Scientist: The target is the motility quorum-sensing regulator MqsR: MEKRSAHYDLDDIKDVVARLGIRAFTRSSIDGGAEMGLASREMIAVVLGVERGMFYKSMTTYQDHKVWQDVYHVPTRAGPAYVKFTLRSSGSVVISFKRL

The starting minibinder is: QLFANTAVYRDFKKGFKAAAEKSPGDLYSPEMREVFAKLARAEGLSSADEALDALLTSEAVVLDFATQIDDLPKDSPEFKSFAAFLDEAKKARQ

Co-folded model of the target and the binder:
């Protein structure tokens, strides 16, 4: 299921990332950013600089179509990135970070 | 716990995706079993079956697969194999 409006408040996502730093990223997100040539500190800065106008789409998960994931297309010094967020009770909120 | 070595895990995922291309959705193909066997050797496990069982019961690995599958085209070989993995992981938790 998809929609054209963000499901999560971007400021809430950023608050988690500011608080947890790289621990707010899944393993695959860290790997994706590293493959772009970005250090962990740079990935954090990229997420903290995301703007509402960079929003692309929201989509539900394969495993549970009541859970939403917000996709942003985000410029970085290493090129545009596909960045995906979800707000979970368990810390990791950046669930994709990779070359667009 | 297991699969903490980043380089080993990255190599495993690369092999998993390559095996998925050969035999989409089949976790028991010869190619996929070799991927698990290689992972087993790197992690000090006894067999491909033991490696697969360990992957299916790892909360971190299951989360990693669950977050990546939604970025894959539904008709792709990789999607089919990620889905098979997640379905088996769900059974292993029940």
């Amino acid at each position: 299921m998809e929609k054209r409006s963000a499901h999560y408040d971007l400021d809430d996502i950023k608050d988690v990332v500011a608080r947890l730093g790289i621990r707010a990223f899944t393993r695959s997100s860290i790997d994706g950013g590293a493959e772009m040539g970005l250090a962990s500190r740079e990935m954090i800065a990229v997420v903290l600089g995301v703007e509402r106008g960079m929003f692309y789409k929201s989509m539900t998960t394969y495993q549970d179509h009541k859970v939403w994931q917000d996709v942003y297309h985000v410029p970085t010094r290493a090129g545009p990135a596909y960045v995906k967020f979800t707000l979970r009770s368990s810390g990791s909120v950046v669930i994709s970070f990779k070359r667009l | 716990q297991l699969f903490a070595n980043t380089a080993v895990y990255r190599d495993f995922k690369k092999g998993f995706k390559a095996a998925a291309e050969k035999s989409p959705g089949d976790l028991y193909s010869p190619e996929m079993r070799e991927v698990f066997a290689k992972l087993a050797r790197a992690e000090g496990l006894s067999s491909a079956d033991e490696a697969l069982d360990a992957l299916l019961t790892s909360e971190a690995v299951v989360l990693d697969f669950a977050t990546q599958i939604d970025d894959l085209p539904k008709d792709s070989p990789e999607f089919k194999s990620f889905a098979a993995f997640l379905d088996e992981a769900k059974k292993a938790r029940q």

All structures and binding effects here are computed, resting on a prediction model's view of the interface rather than on measurement.

The first candidate is p.Thr67Val + p.Asp70Trp + p.Asp71Trp. What does it replace, and how does it fare?

Colleague: In binder helix 4, Thr67 rests against target Ile95, and Asp70 hydrogen-bonds to target Gln69 and the Tyr62 backbone. Binder Asp71 forms salt bridges with target Lys84 and Lys98 and hydrogen bonds with Tyr82 and Ser96. The candidate is predicted to bind more weakly, with no reliable placement on MqsR. Bulky tryptophans probably disrupt that polar network, though no edit is isolated.

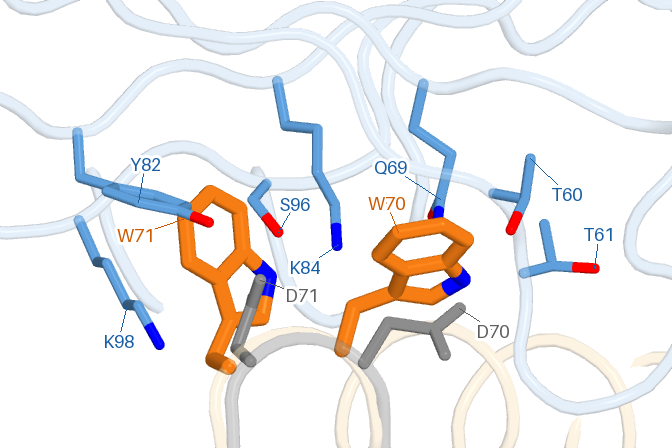
Binder p.Asp70Trp + p.Asp71Trp is overlaid on the parent's pose near target Gln69, Lys84 and Lys98, with old side chains gray, new ones orange and target residues blue. Each close-up shows one of several predicted models, with close polar atoms joined by dashes; the text counts only contacts that most of the models share.

Scientist: What about p.Ala4Gly + p.Gln68Tyr + p.Asp87Leu?

Colleague: Binder Gln68 sits against target Ser28, while Ala4 and Asp87 only graze target Arg27 and Tyr62, respectively. The combination is computed to be unfavorable, and its position is uncertain. Tyrosine may crowd Ser28, but the other edits could contribute.

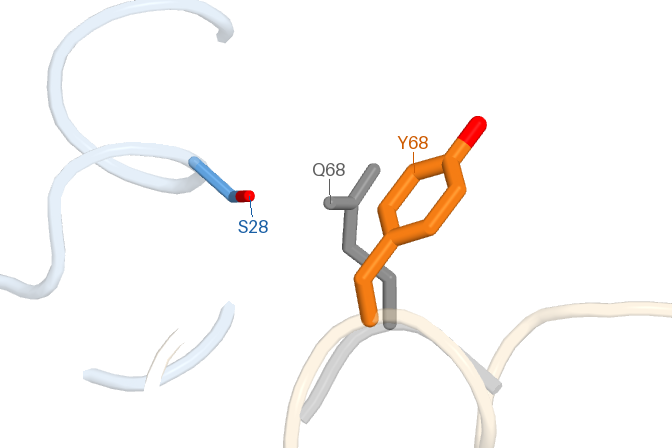
Binder p.Gln68Tyr is shown with target Ser28.

Scientist: And p.Asp64Val alone, in helix 4?

Colleague: Binder Asp64 hydrogen-bonds to both the backbone and side chain of target Ser28. Valine is predicted to weaken binding. No dependable complex emerges, plausibly because a hydrocarbon side chain cannot accept those bonds.

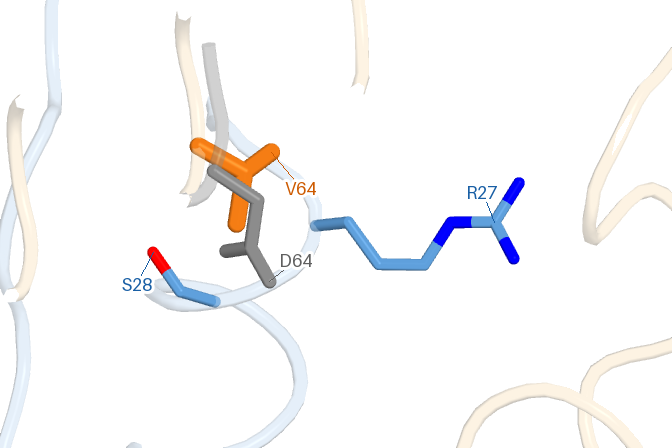
Binder p.Asp64Val appears beside target Arg27 and Ser28.

Scientist: How does p.Tyr9Gln + p.Lys13Ser + p.Asp71Met do?

Colleague: In binder helix 1, Tyr9 lies against target Arg27 and Lys13 brushes target Ser28, while Asp71 in helix 4 pairs with the target lysines. This is expected to be a weaker binder, and its docking is unresolved. Losing the aspartate's charge could explain that, as could losing the aromatic ring.

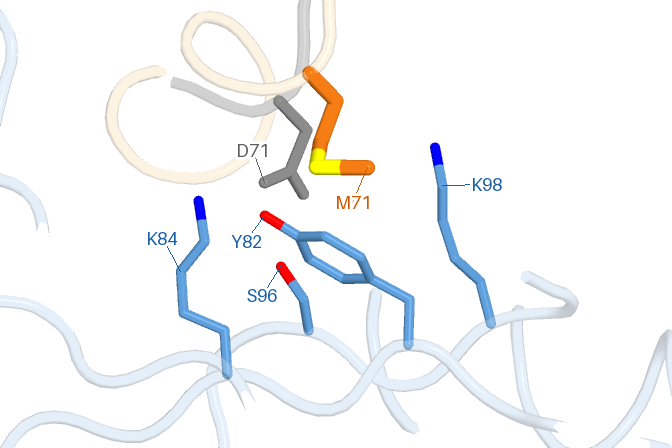
Binder p.Asp71Met is drawn with target Tyr82, Lys84, Ser96 and Lys98.

Scientist: What happens with p.Phe3Met + p.Ile69Trp + p.Phe79Ile?

Colleague: The backbone of binder loop residue Phe3 hydrogen-bonds to target Arg27, and binder Ile69 and Phe79 both touch target Tyr62. Together the edits are predicted to weaken binding. There is no trustworthy arrangement to inspect, so a poorer fit around Tyr62 is only a guess.

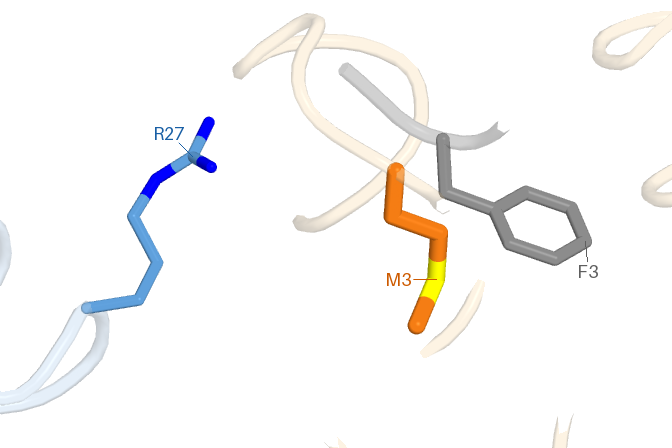
Binder p.Phe3Met is shown near target Arg27.

Scientist: Binder Ala4, in the same loop, hardly reaches target Arg27. What does p.Ala4Tyr do?

Colleague: Predicted binding is essentially unchanged, so the starting design remains the parent. Binder Tyr4 hydrogen-bonds to Arg27 through its backbone, and binder Gln68 gains a bond to the target Ile95 backbone. Neither uses the new ring, which may be why it adds so little.

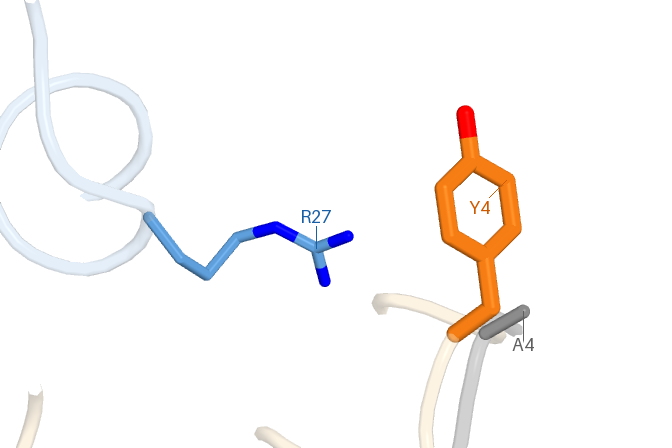
Binder p.Ala4Tyr appears with target Arg27.

Scientist: And p.Leu63Val + p.Asp70Thr + p.Asp71Pro?

Colleague: Binder Leu63 leans on target Arg88, and the two aspartates make the polar network described earlier. This set is computed to be unfavorable, with no convincing bound position. It removes both carboxylates and puts a proline in helix 4, so lost pairing and a distorted helix are both plausible causes.

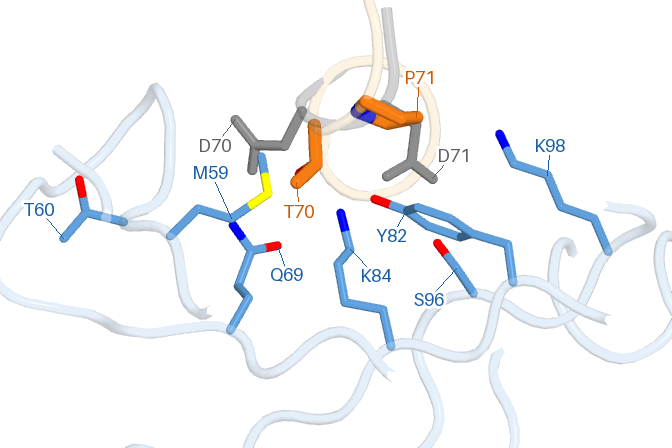
Binder p.Asp70Thr + p.Asp71Pro is overlaid on the parent's pose near target Gln69, Tyr82, Lys84 and Lys98.

Scientist: Binder Thr67 touches the target's hydrophobic Ile95. How does p.Thr67Met fare?

Colleague: The candidate is predicted to bind more weakly and cannot be placed with confidence. Methionine suits hydrophobic neighbors in general, but it may be too long for this spot.

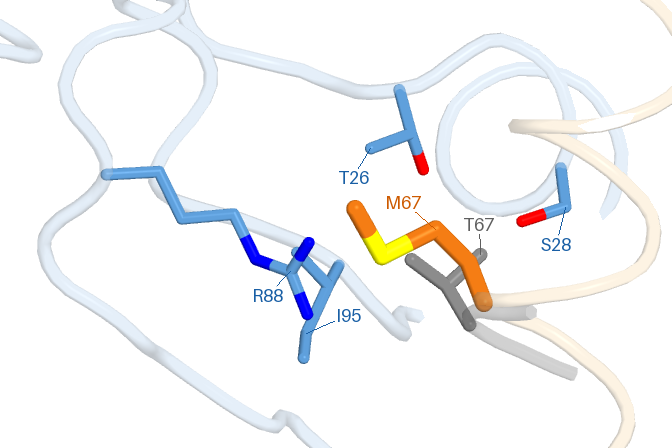
Binder p.Thr67Met is drawn among target Thr26, Ser28, Arg88 and Ile95.

Scientist: What about p.Tyr9Trp, where the binder's ring lies against target Arg27?

Colleague: That candidate is predicted to bind more tightly and becomes the parent. Trp9 keeps the Arg27 contact. Elsewhere, the binder's Ala4 backbone gains a hydrogen bond to Arg27, and binder Gln68 bonds to target Ser96 and the Ile95 backbone. A broader ring may cover the arginine better and help seat the binder.

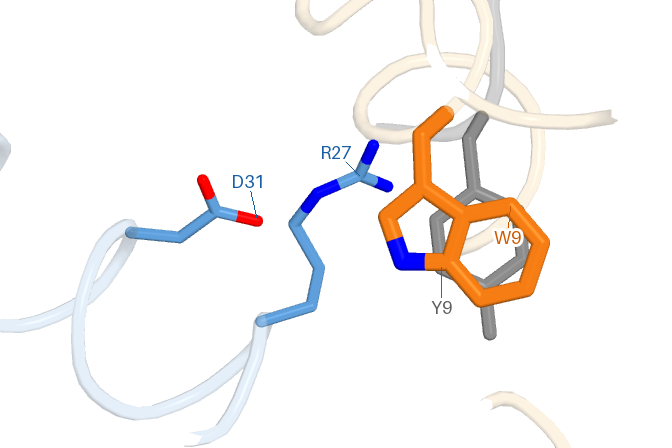
Binder p.Tyr9Trp is shown with target Arg27 and Asp31.

Scientist: On that parent, what does p.Phe79Met do?

Colleague: Binder Phe79, in helix 5, rests on target Tyr62. The edit is computed to be unfavorable. Met79 still touches Tyr62, while binder Asp70 stops packing against target Gln69. A ring may suit the tyrosine better than a flexible chain does.

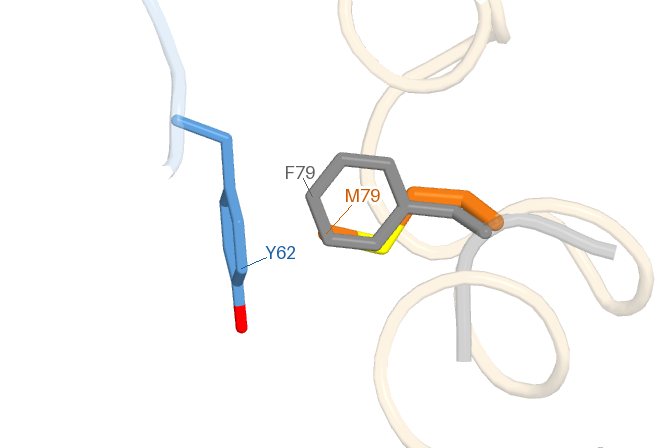
Binder p.Phe79Met appears beside target Tyr62.

Scientist: How about p.Ala66Glu + p.Thr67Ser + p.Phe79His?

Colleague: In the parent, Ala66 skims target Gln63, Thr67 touches target Ile95 and bonds through its backbone to target Lys84, and Phe79 meets target Tyr62. The candidate is expected to be a stronger binder, and all three edits carry forward. Glu66 packs against Gln63 and forms a salt bridge with target Arg88, while Ser67 and His79 keep their predecessors' contacts. The new charge pair may help, but no edit can take sole credit. Binder Asp70 again loses its packing against target Gln69, so that loss alone hardly explains the previous result.

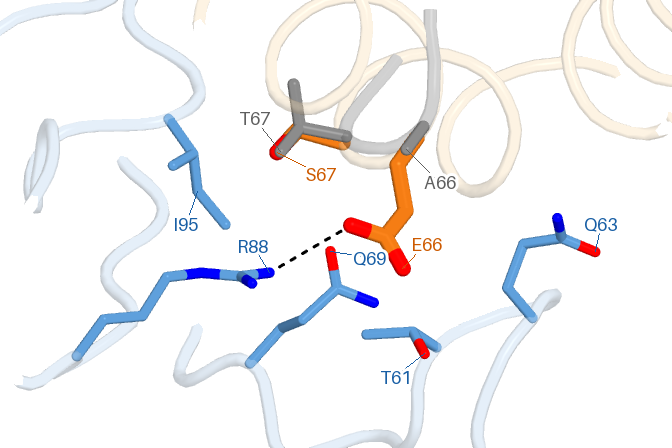
Binder p.Ala66Glu + p.Thr67Ser is drawn with target Gln63, Arg88 and Ile95.

Scientist: What comes of p.Trp9Glu + p.Val61Thr + p.Ala83Thr?

Colleague: Binder Trp9 covers target Arg27, binder Val61 has no consistent partner, and binder Ala83 touches target Tyr62. These edits are predicted to weaken binding greatly. Glu9 keeps contact with Arg27 and adds a salt bridge, but sits near the target's negatively charged Asp31, and Thr83 scarcely reaches Tyr62. Repulsion, the missing ring and looser packing may together outweigh the bridge.

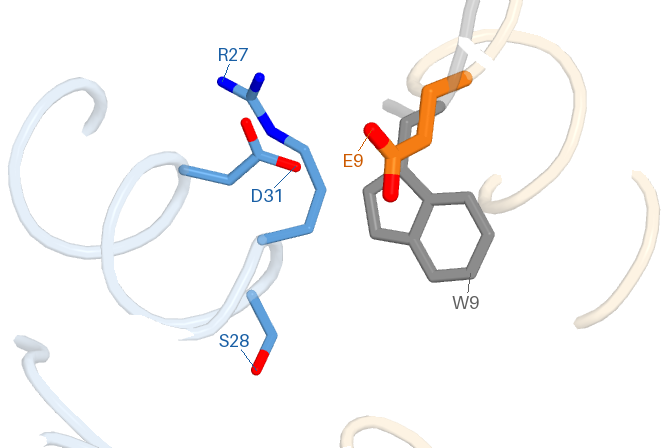
Binder p.Trp9Glu is shown with target Arg27, Ser28 and Asp31.

Scientist: Binder Ser67 contacts target Ile95 and, through its backbone, target Lys84. What about p.Ser67Met?

Colleague: This is expected to be a much weaker binder, with no credible docking. Methionine now compares poorly with both threonine and serine, which suggests that the position has room only for a small side chain.

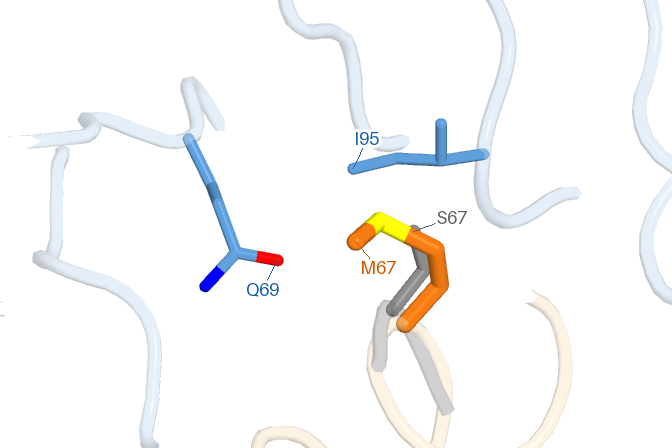
Binder p.Ser67Met appears with target Gln69 and Ile95.

Scientist: And p.Glu66Tyr, replacing the binder residue that meets target Gln63 and Arg88?

Colleague: It is computed to be strongly unfavorable, and the binder's placement becomes unreliable. Tyrosine cannot form the salt bridge, and since the earlier alanine allows a bound arrangement without one, bulk probably matters too.

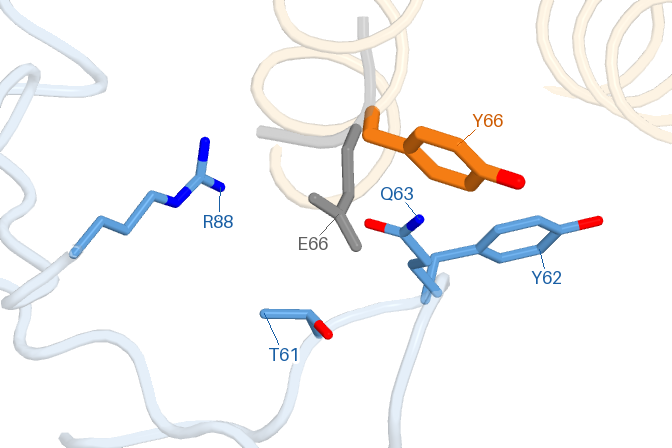
Binder p.Glu66Tyr is drawn near target Tyr62, Gln63 and Arg88.

Scientist: How does p.Asp70Gln fare?

Colleague: Binder Asp70 lies against target Thr61 and Tyr62, hydrogen-bonding to the Tyr62 backbone and to target Gln69. The candidate is predicted to bind far more weakly. Gln70 bonds to the target Thr60 backbone instead and also reaches target Met59. Some contacts appear elsewhere, including binder Lys90 against target Gln63. However, binder Glu66 loses its bridge to target Arg88, and binder Asp71 loses its bond to target Ser96 and its packing against target Lys98. The longer, neutral side chain seems to shift helix 4 at its neighbors' expense.

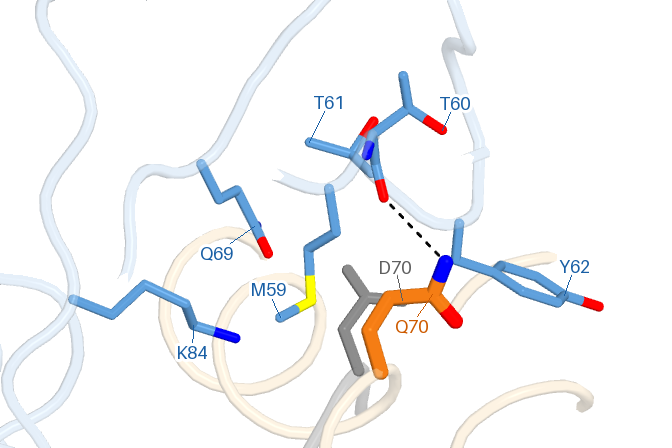
Binder p.Asp70Gln is shown with target Met59, Thr60, Thr61, Tyr62 and Gln69.

Scientist: What about p.Ala60Asp?

Colleague: Binder Ala60, in helix 4, makes no lasting contact with the target. The edit is predicted to strengthen binding and is kept. Asp60 forms a salt bridge with target Arg27, which also gains a backbone hydrogen bond from binder Leu2 and packing from binder Phe3. Binder Ser67 adds a bond to the target Ile95 backbone. The carboxylate probably steadies the arginine where the binder's loop can meet it.

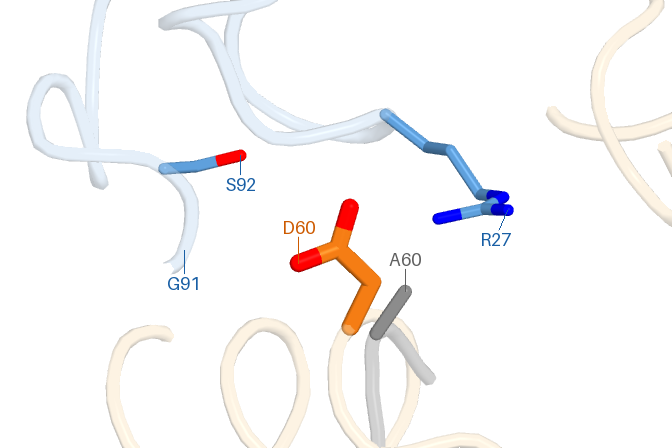
Binder p.Ala60Asp appears with target Arg27, Gly91 and Ser92.

Scientist: Which design is best overall?

Colleague: The one carrying p.Tyr9Trp + p.Ala60Asp + p.Ala66Glu + p.Thr67Ser + p.Phe79His. It is predicted to bind far more tightly than the start, with a confidently modelled interface.

Its sequence is: QLFANTAVWRDFKKGFKAAAEKSPGDLYSPEMREVFAKLARAEGLSSADEALDALLTSEDVVLDFESQIDDLPKDSPEHKSFAAFLDEAKKARQ

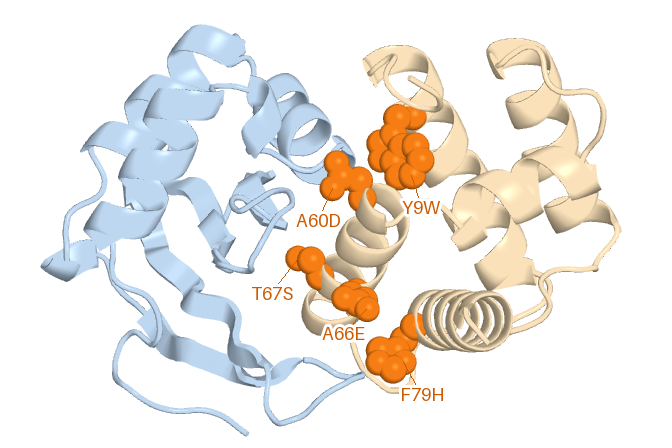
The whole final complex shows the target in pale blue and the binder in pale orange, with side chains that differ from the start as orange spheres.

Scientist: So what does MqsR want from a binder?

Colleague: The predictions favor precisely placed acidic side chains along binder helix 4: Asp60 for target Arg27, Asp64 for target Ser28, Asp70 for target Gln69 and the Tyr62 backbone, and Asp71 for target Lys84 and Lys98. The case for Asp71 rests on its contacts and on combined edits. Binder Glu66 is less certain, since it arrives with other edits and its salt bridge is not among the final contacts.

They also favor tryptophan at binder position 9 against target Arg27, a small serine or threonine at 67 beside target Ile95, and probably a ring at 79 against target Tyr62. Binder Arg10 and Lys13 supply positive partners for target Asp31.

On the binder, the predictions argue against methionine at 67 or 79, tyrosine at 66, hydrophobic replacements for the interface aspartates, and even glutamine at 70. An acid at 9 also looks risky, because a new charge has to suit its neighbors as well as its partner.